# Substitutions in a minibinder against an ArpU family regulator

## The starting interface

The starting design was a 63-residue minibinder, two helices joined by a loop, set against an ArpU family phage packaging/lysis transcriptional regulator from an unclassified Lactobacillus.

Target sequence: MQFFRELDEKKTADKTENFLDYKLPQFIEQTGYLLPDLASSKWSSMPKSPNTINSREDNLLEAIEIDRIMRAIHQTIYHCSSISKIILVSLFIKRNSVEQTMQLLPYEKTRYYKRLKPKALIEFANKYHYYENQNGVDDDNFIELRIFKKQHSEEF

Starting design: MTERERRIEALERLYARAFRRSIELFAEQDPRDPGNDAATERAIEALFDQMDAILDRIFRLLR

In silico complex, binder last:
């Protein structure tokens, strides 16, 4: 139907993979920088203003936001199909190799690369916005993972 | 270090443990075992609820 924009599946999957490969580990790492005594006292840098209550409060507000984002990511993955959930958890949470991930699945390498992995990434992209909203992620921090094909110009 | 600062640091350690545990549970979820998968999901959600409460307590102590 012409009102529904067609998804650019390759670009959507690529963006989602980049998000899960790079942003997700950054969110996990940033918690350690924002809350400096994470069971090991490995805080190596001072806050910009260590005596400023606003600076520490700003870091805490950022941690709250990251917590909401992490919950959104978790809920998105949990609500994907079982095969997609296995792939996403193995690759991006456990950080397993592709070979290790494929050992969890009764499928051929070609099917994995052409269908199963792209499908998992697209499922994540299609569901993630809902869970951003459900968890109260700030509108300024929304990440739209879906990329749509350009509309046919003759319709306007 | 003040008693307030000591309380905040203790809460930060509790948050870090809860966060780390949620990632460990997340990595252990297995949809091939539906009963275990659902129980693990409930545990992760409970950890996120605890994390929210801990951050809120820290925030109130800072104000």
């Amino acid at each position: 139907m012409q009102f529904f924009r067609e998804l650019d599946e390759k670009k959507t999957a690529d963006k989602t993979e980049n998000f899960l490969d790079y942003k997700l580990p950054q969110f996990i790492e940033q918690t350690g920088y924002l809350l400096p005594d994470l069971a090991s006292s490995k805080w190596s840098s001072m806050p910009k203003s260590p005596n400023t209550i606003n600076s520490r409060e700003d870091n805490l507000l950022e941690a709250i936001e990251i917590d909401r984002i992490m919950r959104a990511i978790h809920q998105t993955i949990y609500h994907c199909s079982s095969i997609s959930k296995i792939i996403l958890v193995s690759l991006f949470i456990k950080r397993n190799s592709v070979e290790q991930t494929m050992q969890l699945l009764p499928y051929e390498k070609t099917r994995y690369y052409k269908r199963l992995k792209p499908k998992a990434l697209i499922e994540f992209a299609n569901k993630y916005h809902y869970y951003e909203n459900q968890n109260g992620v700030d509108d300024d921090n929304f990440i739209e993972l879906r990329i749509f094909k350009k509309q046919h110009s003759e319709e306007f | 270090m003040t008693e307030r600062e000591r309380r905040i640091e203790a809460l930060e350690r509790l948050y870090a443990r809860a966060f780390r545990r949620s990632i460990e549970l997340f990595a252990e979820q297995d949809p091939r075992d539906p009963g275990n998968d659902a129980a693990t999901e409930r545990a992760i959600e409970a950890l996120f609820d605890q994390m929210d409460a801990i951050l809120d307590r820290i925030f109130r102590l800072l104000r």

All structures and effects on binding were computed, so they are plausible estimates and not measurements.

On binder helix 1, Y15, A16 and F19 covered a patch around target T31, L35 and L38, while F26 lay against target H74, I77, V89 and I93. The loop reached target I86. Helix 2 ran from target K85 to R56, placing binder E41 beside target H74 and Y78, and binder F48 against target M70, R71 and H74. Each step altered the best design so far, called the incumbent, and was compared with it.

## The two helical faces

Relative to the incumbent, step 1 (A27→H, E41→S, F59→L) was predicted to bind worse. H27 hydrogen-bonded to the backbone of target I93, and L59 kept the same partners as the phenylalanine. The short S41, however, lost the hydrogen bond to target H74, and binder F26 left target I77 and V89. These losses may have outweighed the gains.

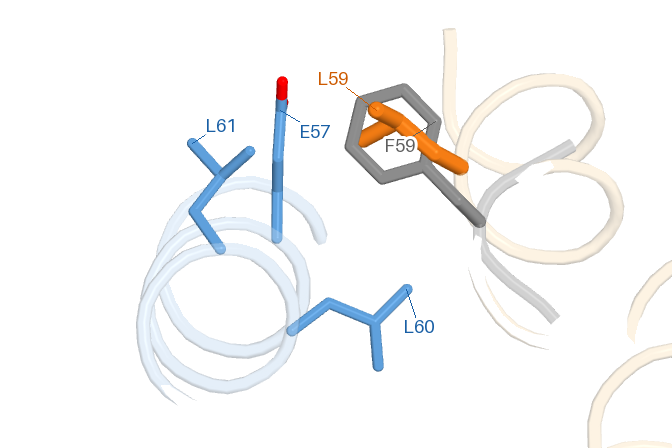
F59→L beside target E57, L60 and L61, with the old side chain gray, the new one orange and target residues blue. In every panel, a dashed line is a polar contact in that particular model; the text counts only contacts that most of the models share.

The substitution set of step 2 (E9→Q, Q29→E, F48→L, I58→Q) was predicted to underperform the incumbent by a wide margin. The variant could not be placed reliably on the target. Binder E9 and Q29 had been peripheral, so shrinking F48 or putting a polar glutamine against target L60 seemed the likelier cause.

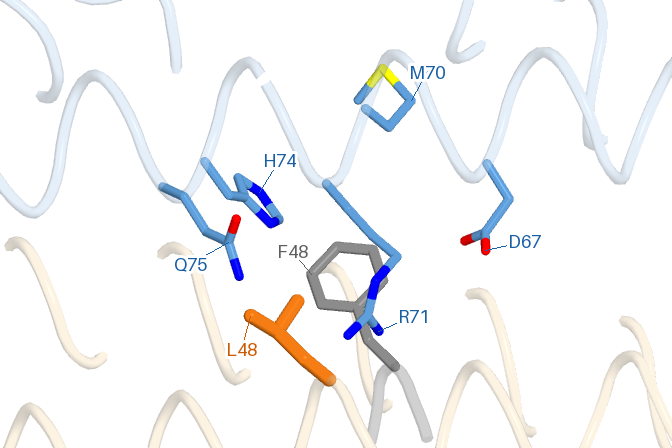
F48→L near target M70, R71 and H74.

The computed effect of E12→W, Y15→K and M51→H in step 3 was to weaken binding. W12 spread over target L34, L35, L60 and A63 but gave up the salt bridge to target R56. K15 lost the tyrosine's packing on target T31 and L35. A new hydrogen bond from H51 to target D67 apparently did not compensate.

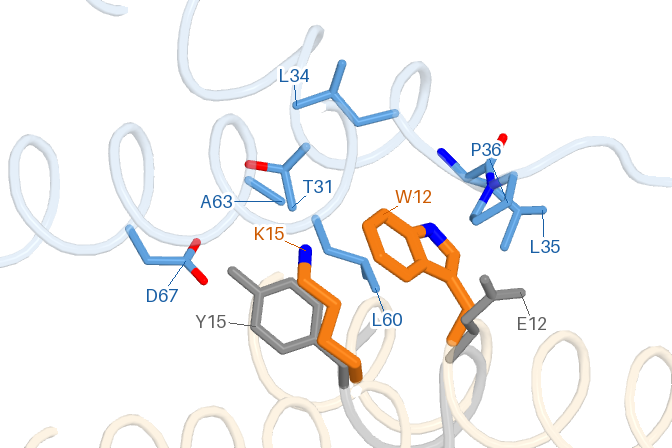
E12→W and Y15→K among target T31, L34, L35, L60 and D67.

In the step 4 variant (Y15→N, A27→W, R32→M, L55→W), modelled binding was far weaker than in the incumbent. Both tryptophans added contacts, but N15 left target T31 and L35, and M32 lost the hydrogen bond to the backbone of target L104. The binder shifted, perhaps to accommodate the added bulk, and polar links to target H74 and K85 broke.

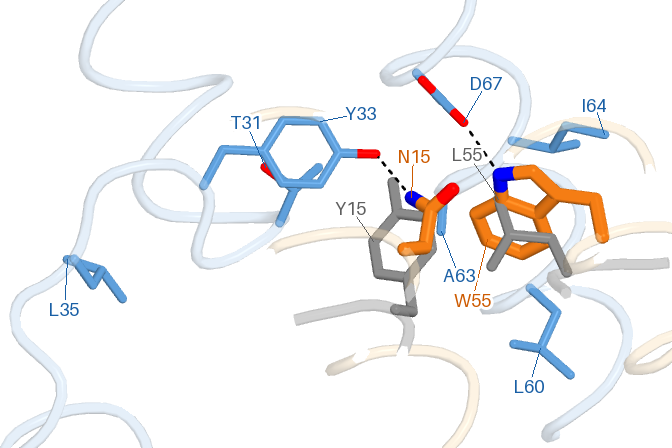
L55→W and Y15→N near target T31, L35, I64 and D67.

Relative to the incumbent, E41→H alone was predicted to bind better in step 5. Histidine kept the hydrogen bond to target H74 and the contact with target Y78, and also packed against H74 itself. A ring capable of hydrogen bonding plausibly suited these two aromatic neighbours. The substitution was carried forward.

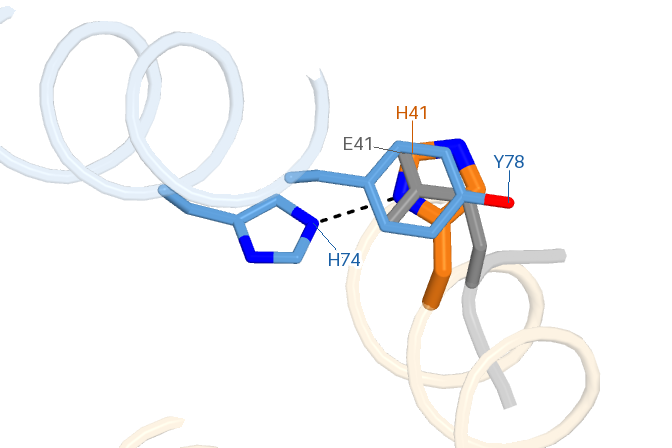
E41→H beside target H74 and Y78.

The step 6 set (I8→W, F19→I, L55→I, F59→V) roughly matched the incumbent in predicted binding and was not kept. The smaller V59 lost its hold on target L60, L61 and I64, whereas W8 gained packing on target R56 and I19 added target L35. I55 stayed on target I64. Gains and losses may have cancelled.

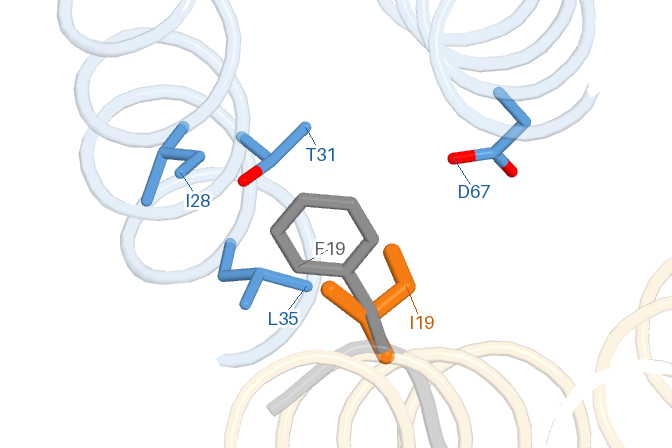
F19→I near target I28, T31, L35 and D67.

## Along the target helix from R56 to Y78

In step 7, Y15→R, I23→L, F26→A and F48→Y together strengthened predicted binding. R15 replaced a hydrogen bond to target D67 with a salt bridge, L23 stayed on target I28, and Y48 added contact with target H74. The gain came even though A26 gave up most of its packing and binder H41 lost its links to target H74. No single substitution could be credited, and all four entered the incumbent.

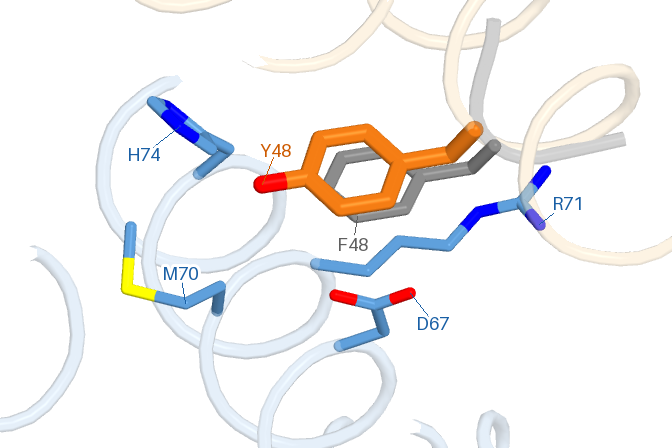
F48→Y beside target D67, M70, R71 and H74.

In the L62→R variant of step 8, modelled binding was far weaker than in the incumbent. Leucine had rested against target R56, while arginine only grazed target E57 and L60, and binder I58 also came away from target L60. Repulsion from target R56, together with lost nonpolar packing, was a plausible explanation.

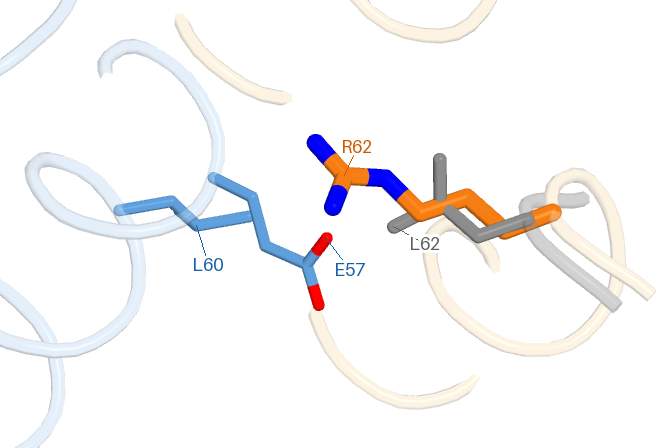
L62→R near target E57 and L60, with the old binder laid onto the new pose.

Compared with the incumbent, step 9 (R15→Y, A26→F, A27→L) was expected to bind better. The restored Y15 hydrogen-bonded to target D67 and lay against target L35, L60 and I64. The restored F26 filled a largely hydrophobic pocket of target L24, M70, I73, H74, I77 and I93. L27 met target W43, and its backbone hydrogen-bonded to target K94. Broader nonpolar burial probably contributed, and all three substitutions were retained.

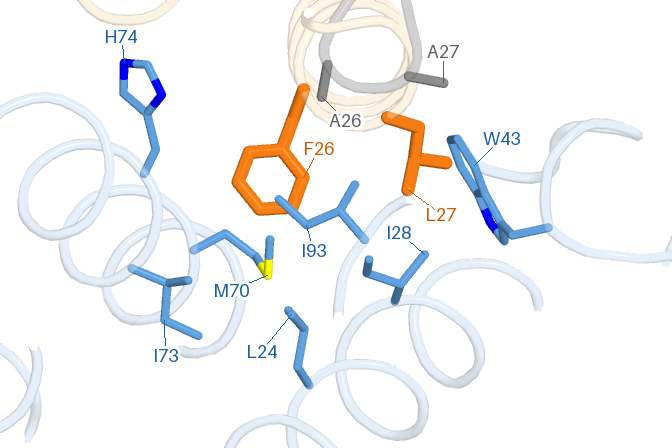
A26→F and A27→L among target L24, W43, M70, I73, H74 and I93.

## The binder loop and its flanking helices

The step 10 set (E28→A, H41→E, Y48→F) was predicted to underperform the incumbent. A28 lost a salt bridge to target K42 and a backbone hydrogen bond to target K94, while E41 and F48 kept most of their contacts. Losing that salt bridge and undoing the favorable substitution of step 5 may both have mattered.

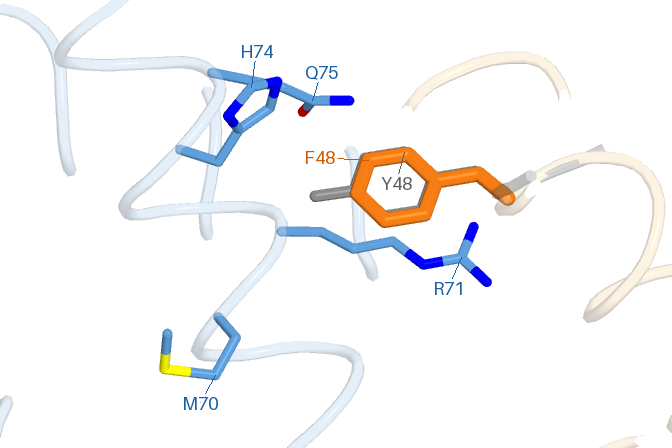
Y48→F beside target M70, R71, H74 and Q75.

In step 11, R32→S, D37→E and E45→D left computed binding about the same, and the incumbent stood. E37 preserved the salt bridge to target K85. The shorter S32 and D45 lost hydrogen bonds to target L104 and Q75, respectively, which suggested that neither bond was essential.

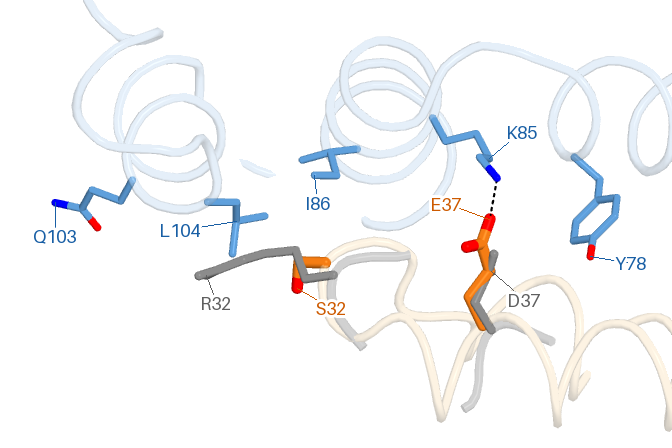
D37→E and R32→S near target Y78, K85, I86 and L104.

In the step 12 variant (E12→Q, E24→L, P31→D, Y48→E), predicted binding was far weaker than in the incumbent. No dependable bound arrangement emerged, so the cause could not be read from contacts. The set removed the charge that paired with target R56, a side chain that hydrogen-bonded to target S40, a proline that may have shaped the loop, and the ring against target R71 and H74.

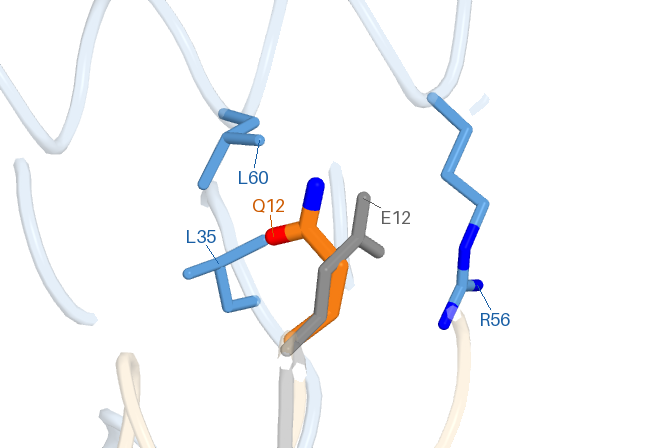
E12→Q near target L35, R56 and L60, with the variant laid onto the earlier design's pose.

## Target H74 and the surrounding surface

Relative to the incumbent, Y48→F alone was predicted to bind about equally in step 13 and was not adopted. Phenylalanine kept the packing on target R71 and H74 and the backbone hydrogen bond to that arginine. The hydroxyl thus appeared dispensable, which pointed to the other two substitutions as the source of the loss in step 10.

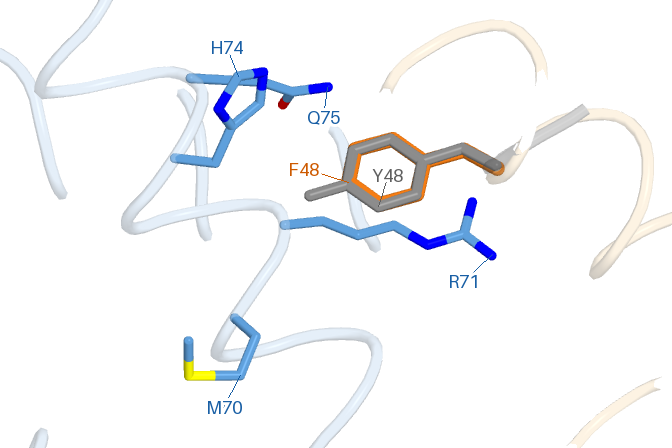
Y48→F with target M70, R71, H74 and Q75.

The step 14 set (L23→A, E28→L, Y48→F) fell below the incumbent in modelled binding. A23 no longer reached target T31, W43 or M70, and the uncharged L28 could not pair with target K42. Because Y48→F had been neutral alone, binder position 23, 28 or both probably accounted for the decline.

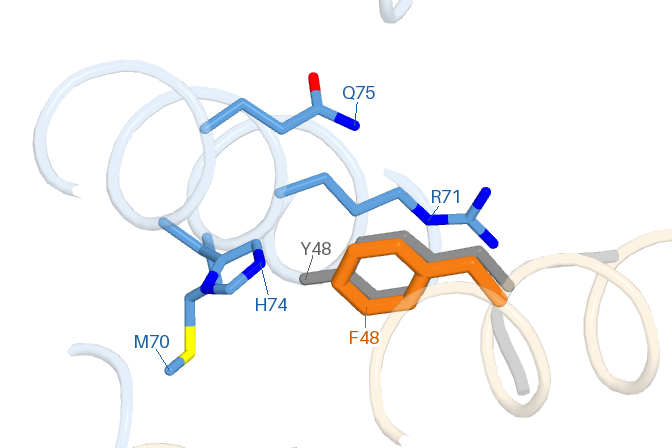
Y48→F near target M70, R71, H74 and Q75.

The predicted effect of E9→F, R32→Y, H41→L and Y48→E in step 15 was to weaken binding. F9 stayed on target R56, but Y32 lost target I86 and the binder shifted. L41 could not hydrogen-bond to target H74, and E48 no longer lay against it. Loosening both contacts with that histidine was one likely cost.

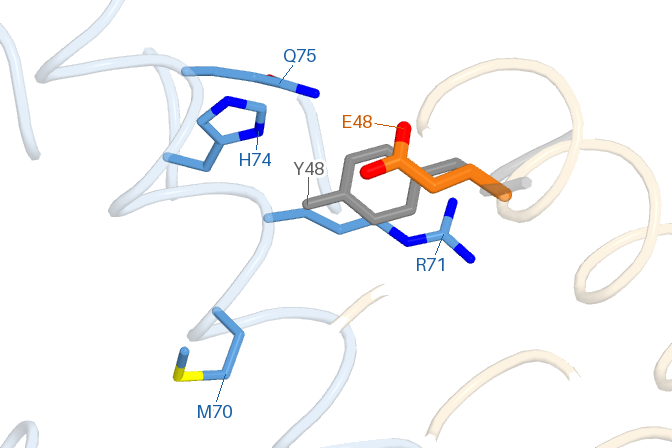
Y48→E beside target M70, R71, H74 and Q75.

In the step 16 variant (R20→Q, E24→Q, F26→L), computed binding was about as strong as in the incumbent, which was retained. Both glutamines lost steady contact with the target loop around S40 and W43, and L26 touched only target H74 within its pocket. The contacts did not explain why such extensive losses cost so little.

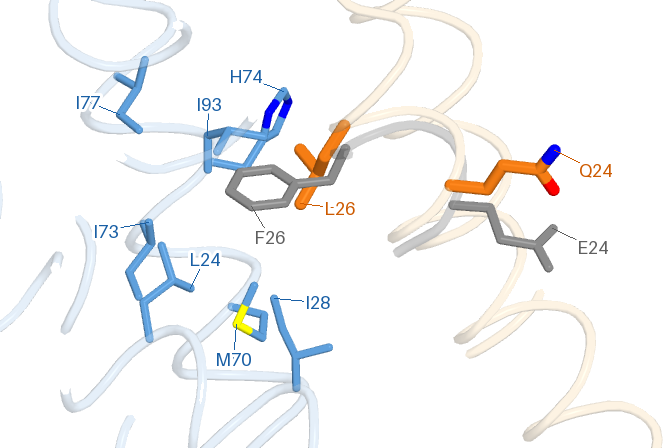
F26→L and E24→Q with target L24, M70, I73, H74, I77 and I93.

## Helix 2 from target I64 to Q75

Compared with the incumbent, L55→I in step 17 was expected to bind about the same and was not kept. Either side chain rested on target I64, suggesting that this site accepted a medium-sized aliphatic residue with either branching pattern.

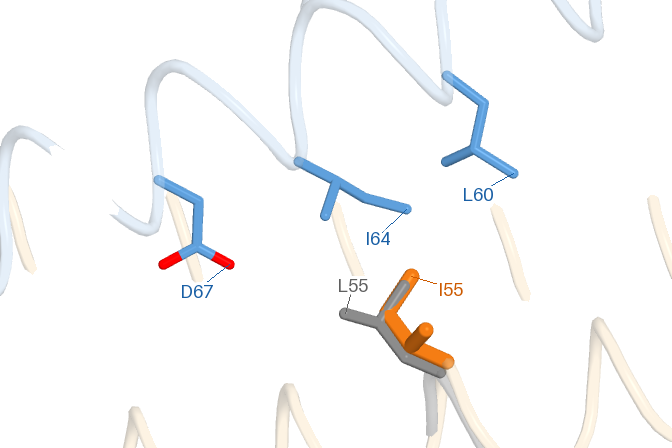
L55→I beside target L60, I64 and D67.

The step 18 set (R13→H, E45→Q, Y48→D, L55→W) was predicted to underperform the incumbent severely. The binder moved, and none of the four new residues held a steady contact, so their links to target I64, R71, H74 and Q75 disappeared. A short acid replacing the ring at 48 and a bulky tryptophan at 55 were plausible causes, though neither was tested alone.

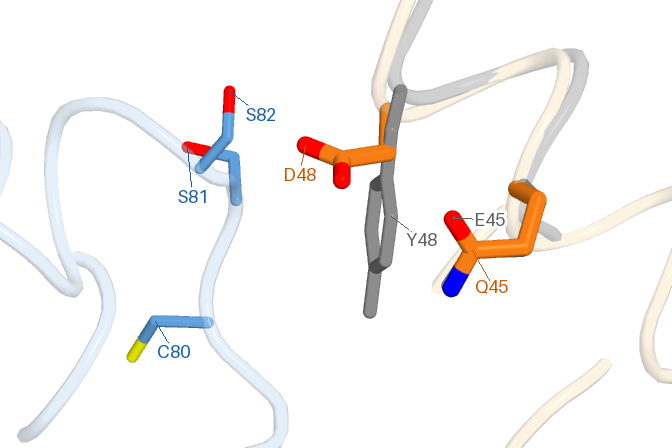
Y48→D and E45→Q with target C80, S81 and S82, the old binder laid onto the new pose.

## The complete interface

The best design came from step 9. It differed from the start by I23→L, A27→L, E41→H and F48→Y, and was predicted to bind far better, with a confidently modelled interface.

Final design: MTERERRIEALERLYARAFRRSLELFLEQDPRDPGNDAATHRAIEALYDQMDAILDRIFRLLR

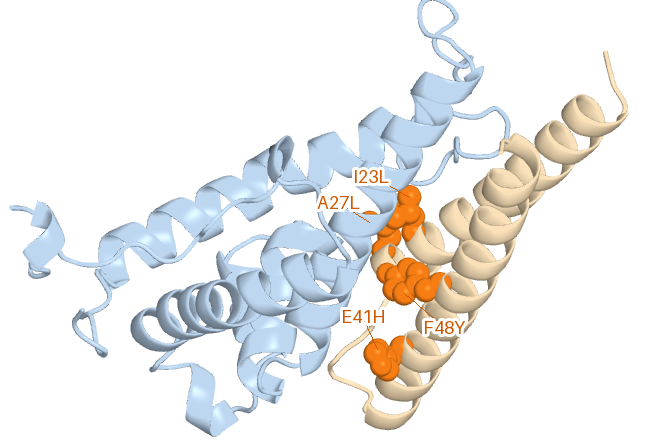
The final complex, with the target pale blue, the binder pale orange and side chains that differ from the start as orange spheres.

The predictions favored rings around target H74. Histidine at binder position 41 was the only substitution to improve predicted binding on its own. At 48, tyrosine and phenylalanine served equally, whereas every set with leucine or an acid there fared worse. Further along helix 2, leucine or isoleucine suited position 55, and leucine was strongly preferred to arginine at 62.

On helix 1, the evidence came from combined substitutions. It favored Y15 between target L35 and D67, leucines at 23 and 27 against target W43, and glutamates at 12 and 28 opposite target R56 and K42. Binder F26 filled its pocket most fully, although smaller residues were tolerated there, as was arginine at 15.

The predictions argued most directly against arginine at binder position 62, near target R56. Less directly, they disfavored losing the ring at 48, placing tryptophan at 55 or lysine or asparagine at 15, and removing the negative charge at 12 or 28.